The target is a DUF6966 domain-containing protein from Micromonospora.

Target sequence: MVEVPQSRIDWNLRRFRSALVELRELLRRHDNEHWAQWADRALTRLDAGDAAGLDYWLDAYGGMGSINDLSINWSGSLSPDREQAVYERIEELRGLCYSLAAQLKVDIQESRQQ

Starting nanobody sequence: QVQLVESGGGLVQPGGSLRLSCAASGFIILLVTVGWFRQDPGKEREFVAALRGSSGDTAYADSVKGRFTISRDNAKNTLYLQMNNPKPEDTAVYYCARGKGGTLYASAEDVAYWGQGTQVTVSS

Predicted complex (target, then binder):
Amino acid sequence: MVEVPQSRIDWNLRRFRSALVELRELLRRHDNEHWAQWADRALTRLDAGDAAGLDYWLDAYGGMGSINDLSINWSGSLSPDREQAVYERIEELRGLCYSLAAQLKVDIQESRQQ
Amino acid sequence: QVQLVESGGGLVQPGGSLRLSCAASGFIILLVTVGWFRQDPGKEREFVAALRGSSGDTAYADSVKGRFTISRDNAKNTLYLQMNNPKPEDTAVYYCARGKGGTLYASAEDVAYWGQGTQVTVSS
Repeated sequence: MVEVPQSRIDWNLRRFRSALVELRELLRRHDNEHWAQWADRALTRLDAGDAAGLDYWLDAYGGMGSINDLSINWSGSLSPDREQAVYERIEELRGLCYSLAAQLKVDIQESRQQ
Repeated sequence: QVQLVESGGGLVQPGGSLRLSCAASGFIILLVTVGWFRQDPGKEREFVAALRGSSGDTAYADSVKGRFTISRDNAKNTLYLQMNNPKPEDTAVYYCARGKGGTLYASAEDVAYWGQGTQVTVSS
């Protein structure tokens, strides 16, 4: 079998960016501009080569008032089933973006210490 | 503040070797694409080599393939160009460059930041 060389950092960086872009767009589409802008600022820093973009994103998580308290003000244009599906996707992306950012932070730190 | 500081330029004989360095600050090479361009007086900057920091994937201009090697040191946040078997036509000012994004590229239009340049002269 031919081996396919892969960097864990490169793979997870692509996954994180993709997931965070999707989360940003869902948040913006559903009128949560606060967290959409937070995601955008994190992406901008990361695209500029600033690993502090990962720290900035992770700072969104915590207790009261954080992204863990996220709520959506529905416009009423969607059925309850579609609202639930959107909410579930947002929750999935929120968890994925946390896990990927946390792993990337560790992996980048280790790569720079070698 | 983004800075790219080249060093290691100078006079080299044909068939010799020279190693250029580019110390980067204000960003992490690991997260972006970086590379080398060169310029003769009166000409446009010419692509030499690029490296995607996260994957280590490289691209080279046909004129330098097999002779030049781009590499980096993540701990020092430094980019290198190893120039083996240089020829008189390699004489130029060499510029370190950082791309606008993370995609591997070969065009000056995709460069967001330039270093000040270092002169390489290959004696004839």

All structures and binding changes here are computed predictions, not measurements.

## Step 1

The binder's Phe27 rests on target Gly49, while its Arg98 lies against target Ala48 and hydrogen-bonds to that residue's backbone. How do Phe27→Gln and Arg98→Tyr alter the interaction?

The predicted interaction is greatly diminished, with no reliable bound arrangement. Losing either contact could be responsible. The starting design remains the parent, the best design so far.

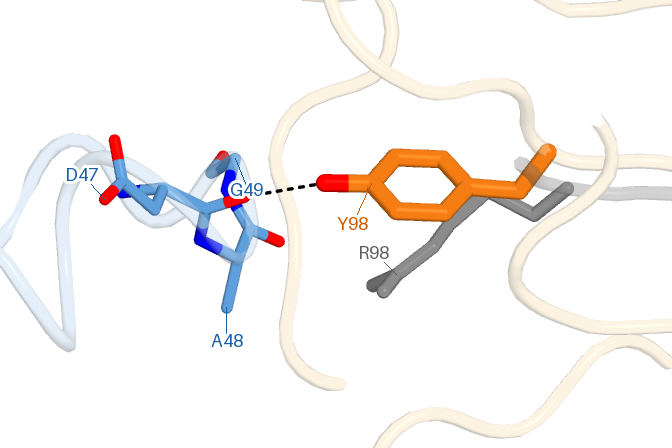
Arg98→Tyr, with the old side chain in gray, the new one in orange, and target Asp47, Ala48 and Gly49 in blue. Dashes in these pictures mark polar contacts in a single prediction; the description keeps to bonds found in a majority of the models.

## Step 2

Binder Val32 grazes target Asp47, Ala48 and Gly49. If the parent acquires Val32→Ser, which way does binding move?

Downward, the prediction says, and the binder's placement becomes uncertain. A compact nonpolar side chain may support CDR1, the binder's first binding loop.

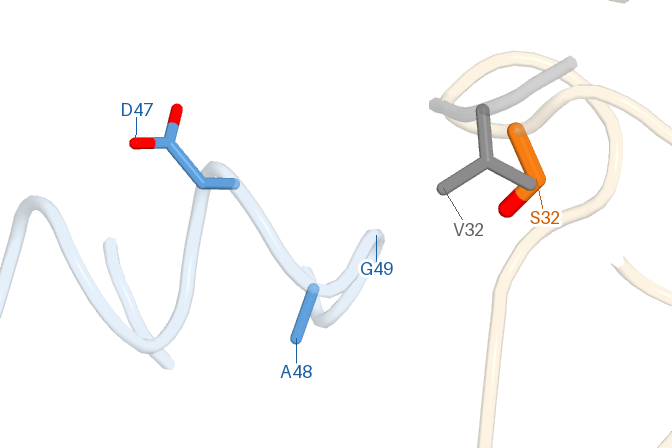
Val32→Ser beside target Asp47, Ala48 and Gly49.

## Step 3

Binder Ile28 leans on target Arg112 and shares a backbone hydrogen bond with target Gly49; binder Tyr105 has no lasting contact. Are Ile28→Leu and Tyr105→Phe a gain, a loss or a wash?

A predicted gain, and both swaps enter the parent. Leu28 keeps the same contacts, and Phe105 stays off the target. Leucine's shape may fit better, though this step cannot separate the swaps.

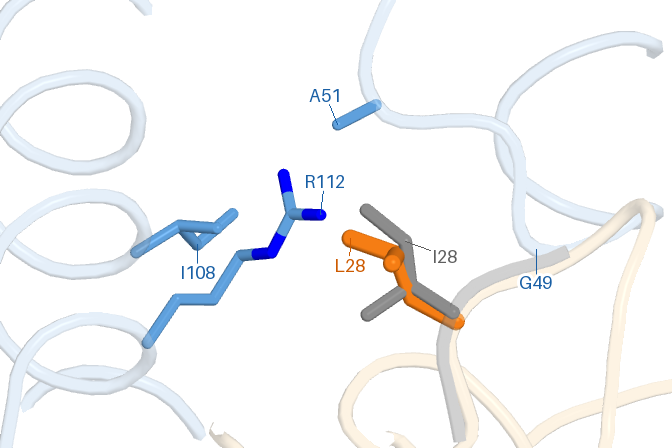
Ile28→Leu among target Gly49, Ala51, Ile108 and Arg112.

## Step 4

Binder Phe27 sits on target Gly49, and binder Val32 brushes target residues 47–49. What do Phe27→Met and Val32→Thr do to the interaction?

They diminish it in the model. Both positions keep their contacts, and binder Arg98 gains packing on target Ala48, so the contacts leave the decline unexplained.

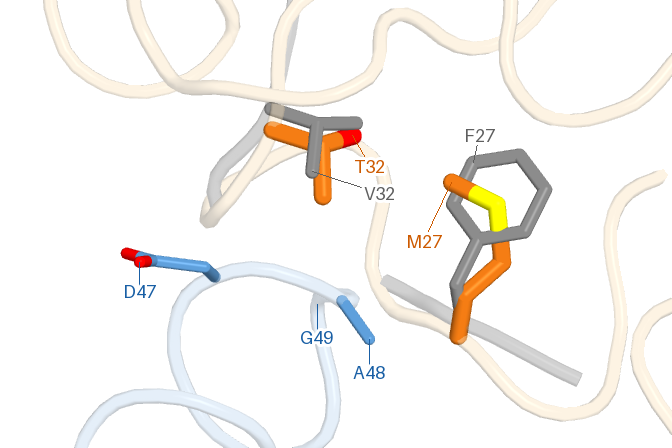
Phe27→Met and Val32→Thr beside target Asp47, Ala48 and Gly49.

## Step 5

In CDR2, binder Arg52 lies near the similarly charged target Arg14, and binder Gly56 skims target Gln6. Where would Arg52→Phe and Gly56→Tyr send binding?

Downward, as computed. Phe52 makes no stable contact, and Tyr56 meets target Ser7. Binder Leu31, Arg72 and Asn74 gain polar links to target Arg17, Asp10 and Gln6, respectively, while binder Ser55 leaves Asp10. This rearrangement may cost more than removing the repulsion saves.

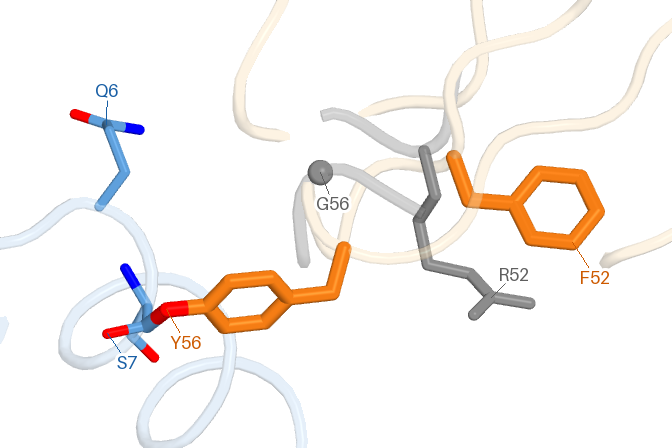
Gly56→Tyr and Arg52→Phe with target Gln6 and Ser7, the old binder overlaid on the new pose.

## Step 6

Binder Leu30 nestles against target Ile9 and Ile108, and binder Val32 lightly touches target residues 47–49. Leu30→Ile with Val32→Tyr: gain, loss or wash?

A large predicted loss, without a dependable pose. Isoleucine's earlier branch may spoil the hydrophobic fit, or tyrosine may be too bulky for position 32.

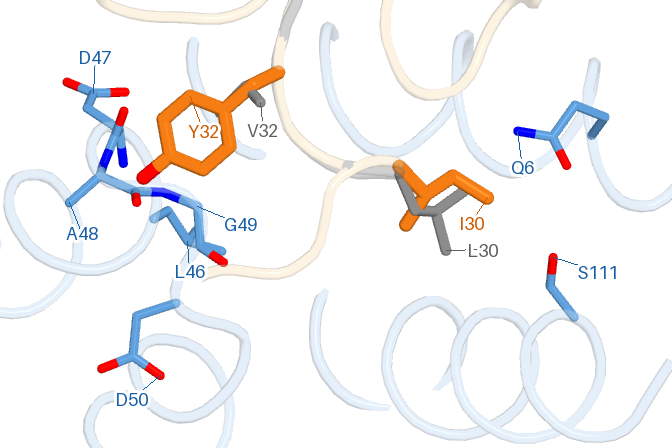
Leu30→Ile and Val32→Tyr overlaid on the parent's pose, near target Gln6, Leu46 through Asp50, and Ser111.

## Step 7

Binder Ser55 touches target Asp10, and binder Arg98 hydrogen-bonds to the backbone of target Ala48. How does the interaction respond to Ser55→Gly and Arg98→Thr?

It is predicted to weaken. Gly55 forms a backbone hydrogen bond with Asp10, but Thr98 loses hold of the target. Binder Ser54 trades Asp10 for packing on target Leu13 and Arg14, and binder Asn74 loses its bond to target Ser111. The lost hydrogen bonds may outweigh the new contacts.

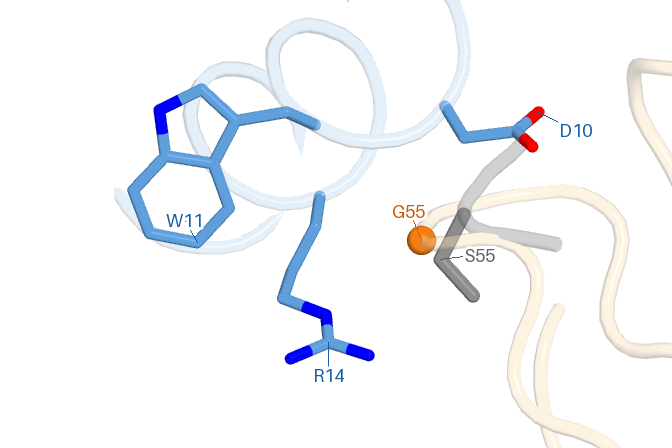
Ser55→Gly near target Asp10, Trp11 and Arg14, the old binder overlaid on the new pose.

## Step 8

Binder Leu30 contacts target Ile9 and Ile108, binder Leu31 sits among target Leu13, Gly49 and Ala51, and binder Ser55 meets target Asp10. With Leu30→Tyr, Leu31→Tyr and Ser55→Val, which way does binding go?

Sharply downward in the prediction, which finds no convincing complex. The tyrosines may crowd a surface suited to leucines, and valine may be a poor neighbor for aspartate.

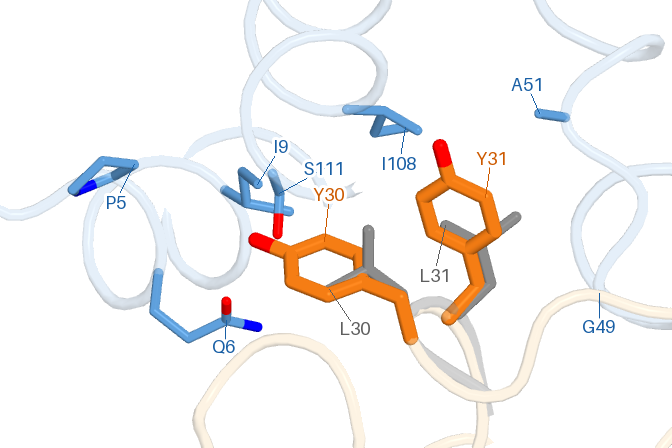
Leu31→Tyr and Leu30→Tyr overlaid on the parent's pose, near target Ile9, Gly49, Ala51 and Ile108.

## Step 9

Binder Leu28 engages target Gly49 and Arg112. Binder Ser54 hydrogen-bonds to target Asp10 and Gln6, and binder Gly56 grazes the latter. Do Leu28→Ser, Ser54→His and Gly56→Ser bring a gain, a loss or a wash?

A heavy computed loss, with the pose left unresolved. Serine may be too small to replace Leu28, or histidine too large to replace Ser54.

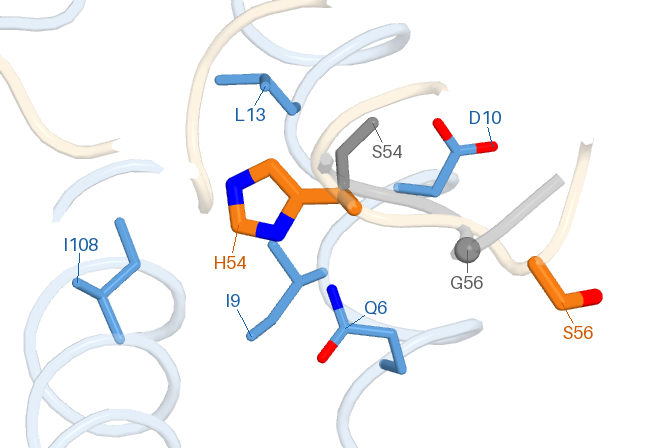
Ser54→His and Gly56→Ser overlaid on the parent's pose, near target Gln6, Ile9, Asp10 and Leu13.

## Step 10

Binder Leu31 fits against target Leu13, Gly49 and Ala51, while binder Ser54 bonds to target Gln6 and Asp10. How do Leu31→Ile and Ser54→Leu affect the interaction?

The modelled interaction is much weaker, and no trustworthy pose emerges. Leucine lacks serine's hydrogen-bonding hydroxyl, though the altered branching at position 31 could also matter.

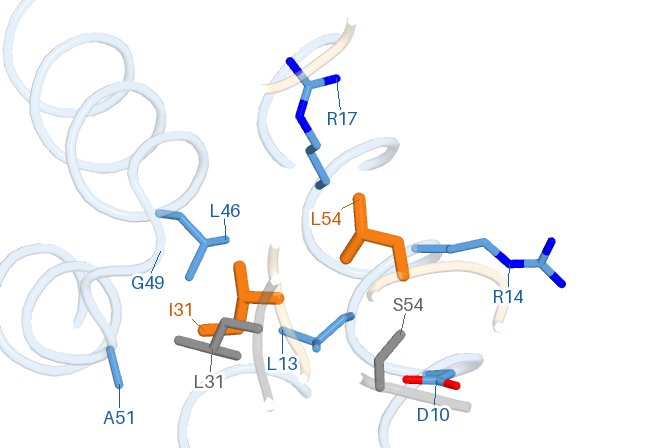
Leu31→Ile and Ser54→Leu with target Asp10, Leu13, Arg14, Gly49 and Ala51.

## Step 11

Binder Leu28 pairs its backbone with target Gly49 and lies along target Arg112. If Leu28→Ile restores the original residue, where does binding head?

Downward, by prediction. Ile28 keeps both contacts and even adds target Ala51, so the difference may lie in shape. Because Phe105 is still present, this points to leucine as a source of the gain in step 3.

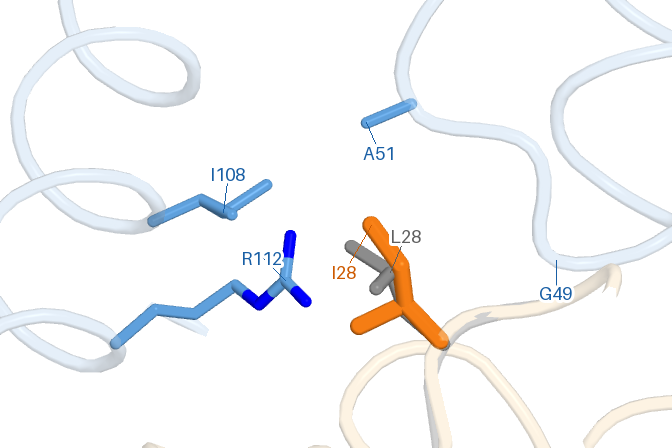
Leu28→Ile among target Gly49, Ala51, Ile108 and Arg112.

## Step 12

The parent keeps Leu28 against target Gly49 and Arg112. Is Leu28→Phe a gain, a loss or a wash?

A large predicted loss, and the binder cannot be placed reliably. The rigid ring is probably too big here; as with isoleucine, being hydrophobic does not seem enough to match leucine.

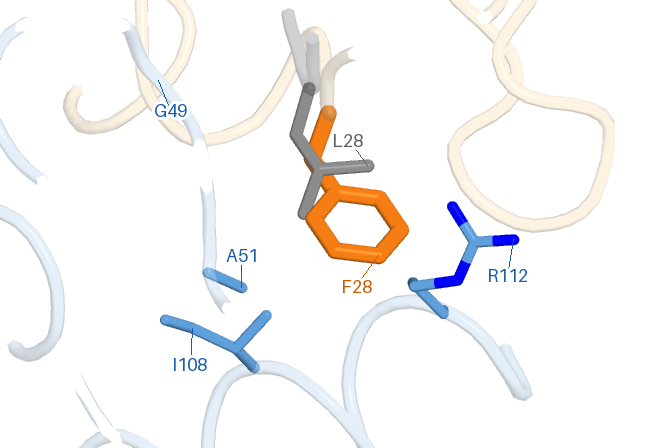
Leu28→Phe among target Gly49, Ala51, Ile108 and Arg112.

## Step 13

Binder Leu31 reaches target Leu13, Gly49 and Ala51, and binder Arg98 bonds to target Ala48. How do Leu31→Val and Arg98→Pro change the interaction?

It is expected to weaken greatly, and the pose is unclear. Valine may fall short of the hydrophobic patch, while proline cannot donate arginine's hydrogen bond and may distort the base of CDR3.

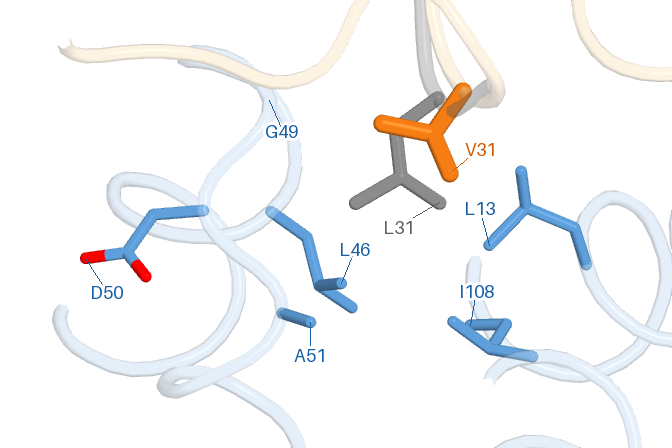
Leu31→Val overlaid on the parent's pose, near target Leu13, Leu46, Gly49 and Ala51.

## Step 14

Binder Leu31 occupies that same patch, whereas binder Gly101 in CDR3 has no regular target partner. Which direction would binding take with Leu31→Pro and Gly101→Ala?

Steeply downward in the model, with no credible pose. Proline plausibly removes packing and bends CDR1, but a cost from alanine cannot be excluded.

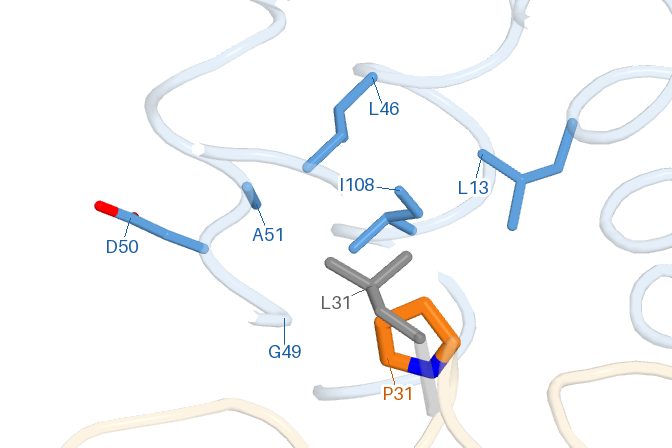
Leu31→Pro overlaid on the parent's pose, near target Leu13, Leu46, Gly49 and Ala51.

## Step 15

Binder Leu31 covers target Leu13, Gly49 and Ala51. Binder Gly53 and Ser54 hydrogen-bond through their backbones to target Gln6, and Ser54 also holds target Asp10. What happens to the interaction with Leu31→Arg, Gly53→Ser and Ser54→Gly?

The computed interaction is severely diminished, leaving the new contacts uncertain. Arginine's charge probably suits the nonpolar patch poorly, and the other swaps may reshape CDR2.

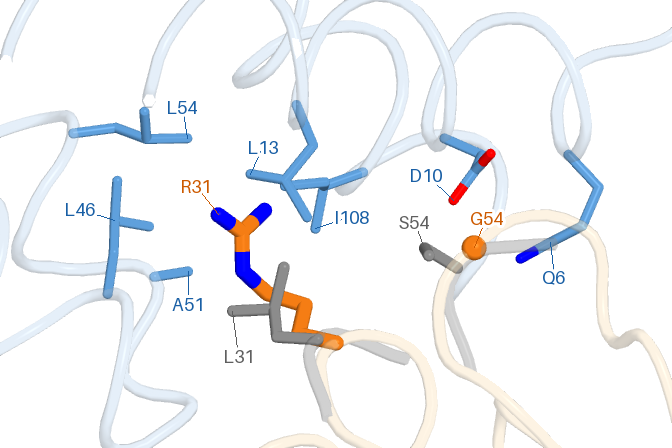
Leu31→Arg and Ser54→Gly overlaid on the parent's pose, near target Gln6, Asp10, Leu13 and Ala51.

## Step 16

Binder Leu30 presses on target Ile9 and Ile108. Suppose the parent takes Leu30→Gln alone: which way does binding move?

Far downward, according to the prediction. Gln30 hydrogen-bonds to target Ser111, but the isoleucine packing disappears, as does binder Asn74's bond to Ser111. The swap seems to sacrifice hydrophobic contact merely to exchange one hydrogen bond for another.

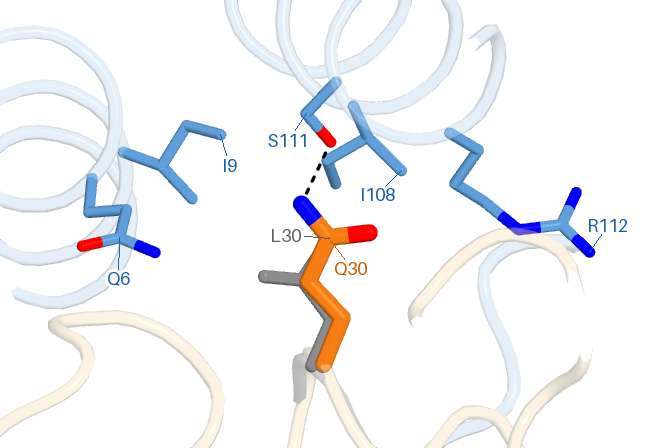
Leu30→Gln near target Ile9, Ile108 and Ser111.

## Step 17

Binder Gly99, in CDR3, makes no consistent contact with the target. Gly99→Ile: gain, loss or wash?

A predicted gain, and Ile99 joins the parent. It has no stable target contact either, but binder Leu31 now also reaches target Ile108. The added bulk may brace the binding loops from within.

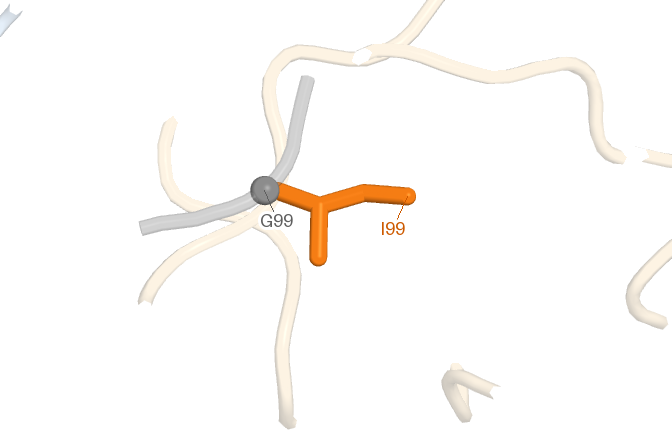
Gly99→Ile, with no target residue near enough to draw.

## Step 18

The binder's own Ala108, also in CDR3, sits away from the target. How does Ala108→Pro alter the interaction?

The predicted interaction is essentially unaltered, so the parent keeps alanine. Proline also stays clear of the target, which probably explains the tolerance.

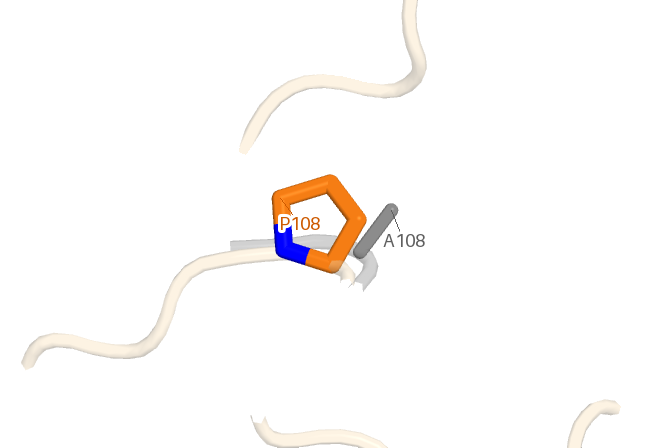
Ala108→Pro, with no target residue near enough to draw.

## Step 19

Binder Thr33 in CDR1 and Lys100 and Gly102 in CDR3 all lack persistent target contacts. Given Thr33→Val, Lys100→Glu and Gly102→Asp, where does binding go?

Upward in the prediction, and all three swaps are kept. Asp102 forms a salt bridge with target Arg14, while Val33 and Glu100 find no lasting partner. The charge pair is a plausible reason, though no variant isolates it.

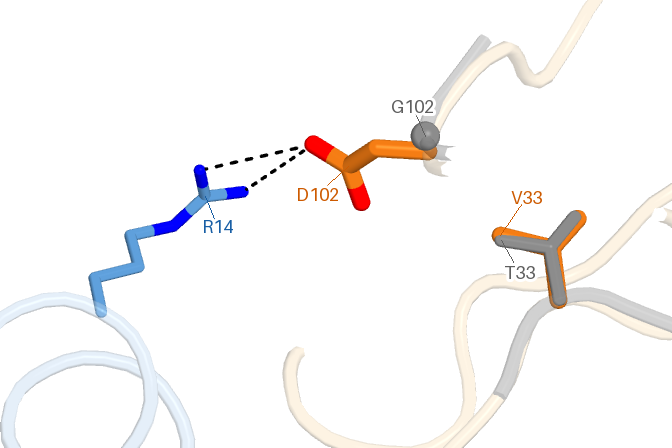
Gly102→Asp and Thr33→Val with target Arg14.

## What the predictions favor

The best design carries Ile28→Leu, Thr33→Val, Gly99→Ile, Lys100→Glu, Gly102→Asp and Tyr105→Phe, and is predicted to bind far better than the start.

Final sequence: QVQLVESGGGLVQPGGSLRLSCAASGFLILLVVVGWFRQDPGKEREFVAALRGSSGDTAYADSVKGRFTISRDNAKNTLYLQMNNPKPEDTAVYYCARIEGDTLFASAEDVAYWGQGTQVTVSS

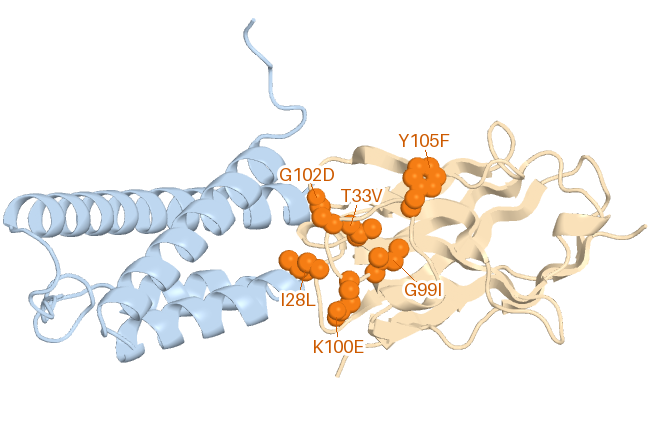
The final complex, with the target in pale blue, the binder in pale orange, and side chains that differ from the start as orange spheres.

The predictions favor a closely fitted, hydrophobic CDR1. Binder Leu28 lies on target Arg112 and bonds through its backbone to target Gly49, binder Leu30 covers target Ile108, and binder Leu31 spans target Leu13, Gly49, Ala51 and Ile108. Single swaps support leucine at binder positions 28 and 30 and valine at 32. The case for Phe27 and Leu31 rests on combined swaps.

Around this core, the favored contacts are polar: binder Ser54 and Ser55 at target Asp10, binder Arg98 at the backbone of target Ala48, binder Asn74 at target Ser111, and the acidic binder Asp102 opposite target Arg14, though none is tested alone. Binder Ile99 appears to help indirectly.

The predictions argue against putting aromatic, polar or shorter side chains in place of the CDR1 leucines, and against giving up the hydrogen bonds of Ser54 and Arg98. At position 28, even isoleucine is a poorer match than leucine.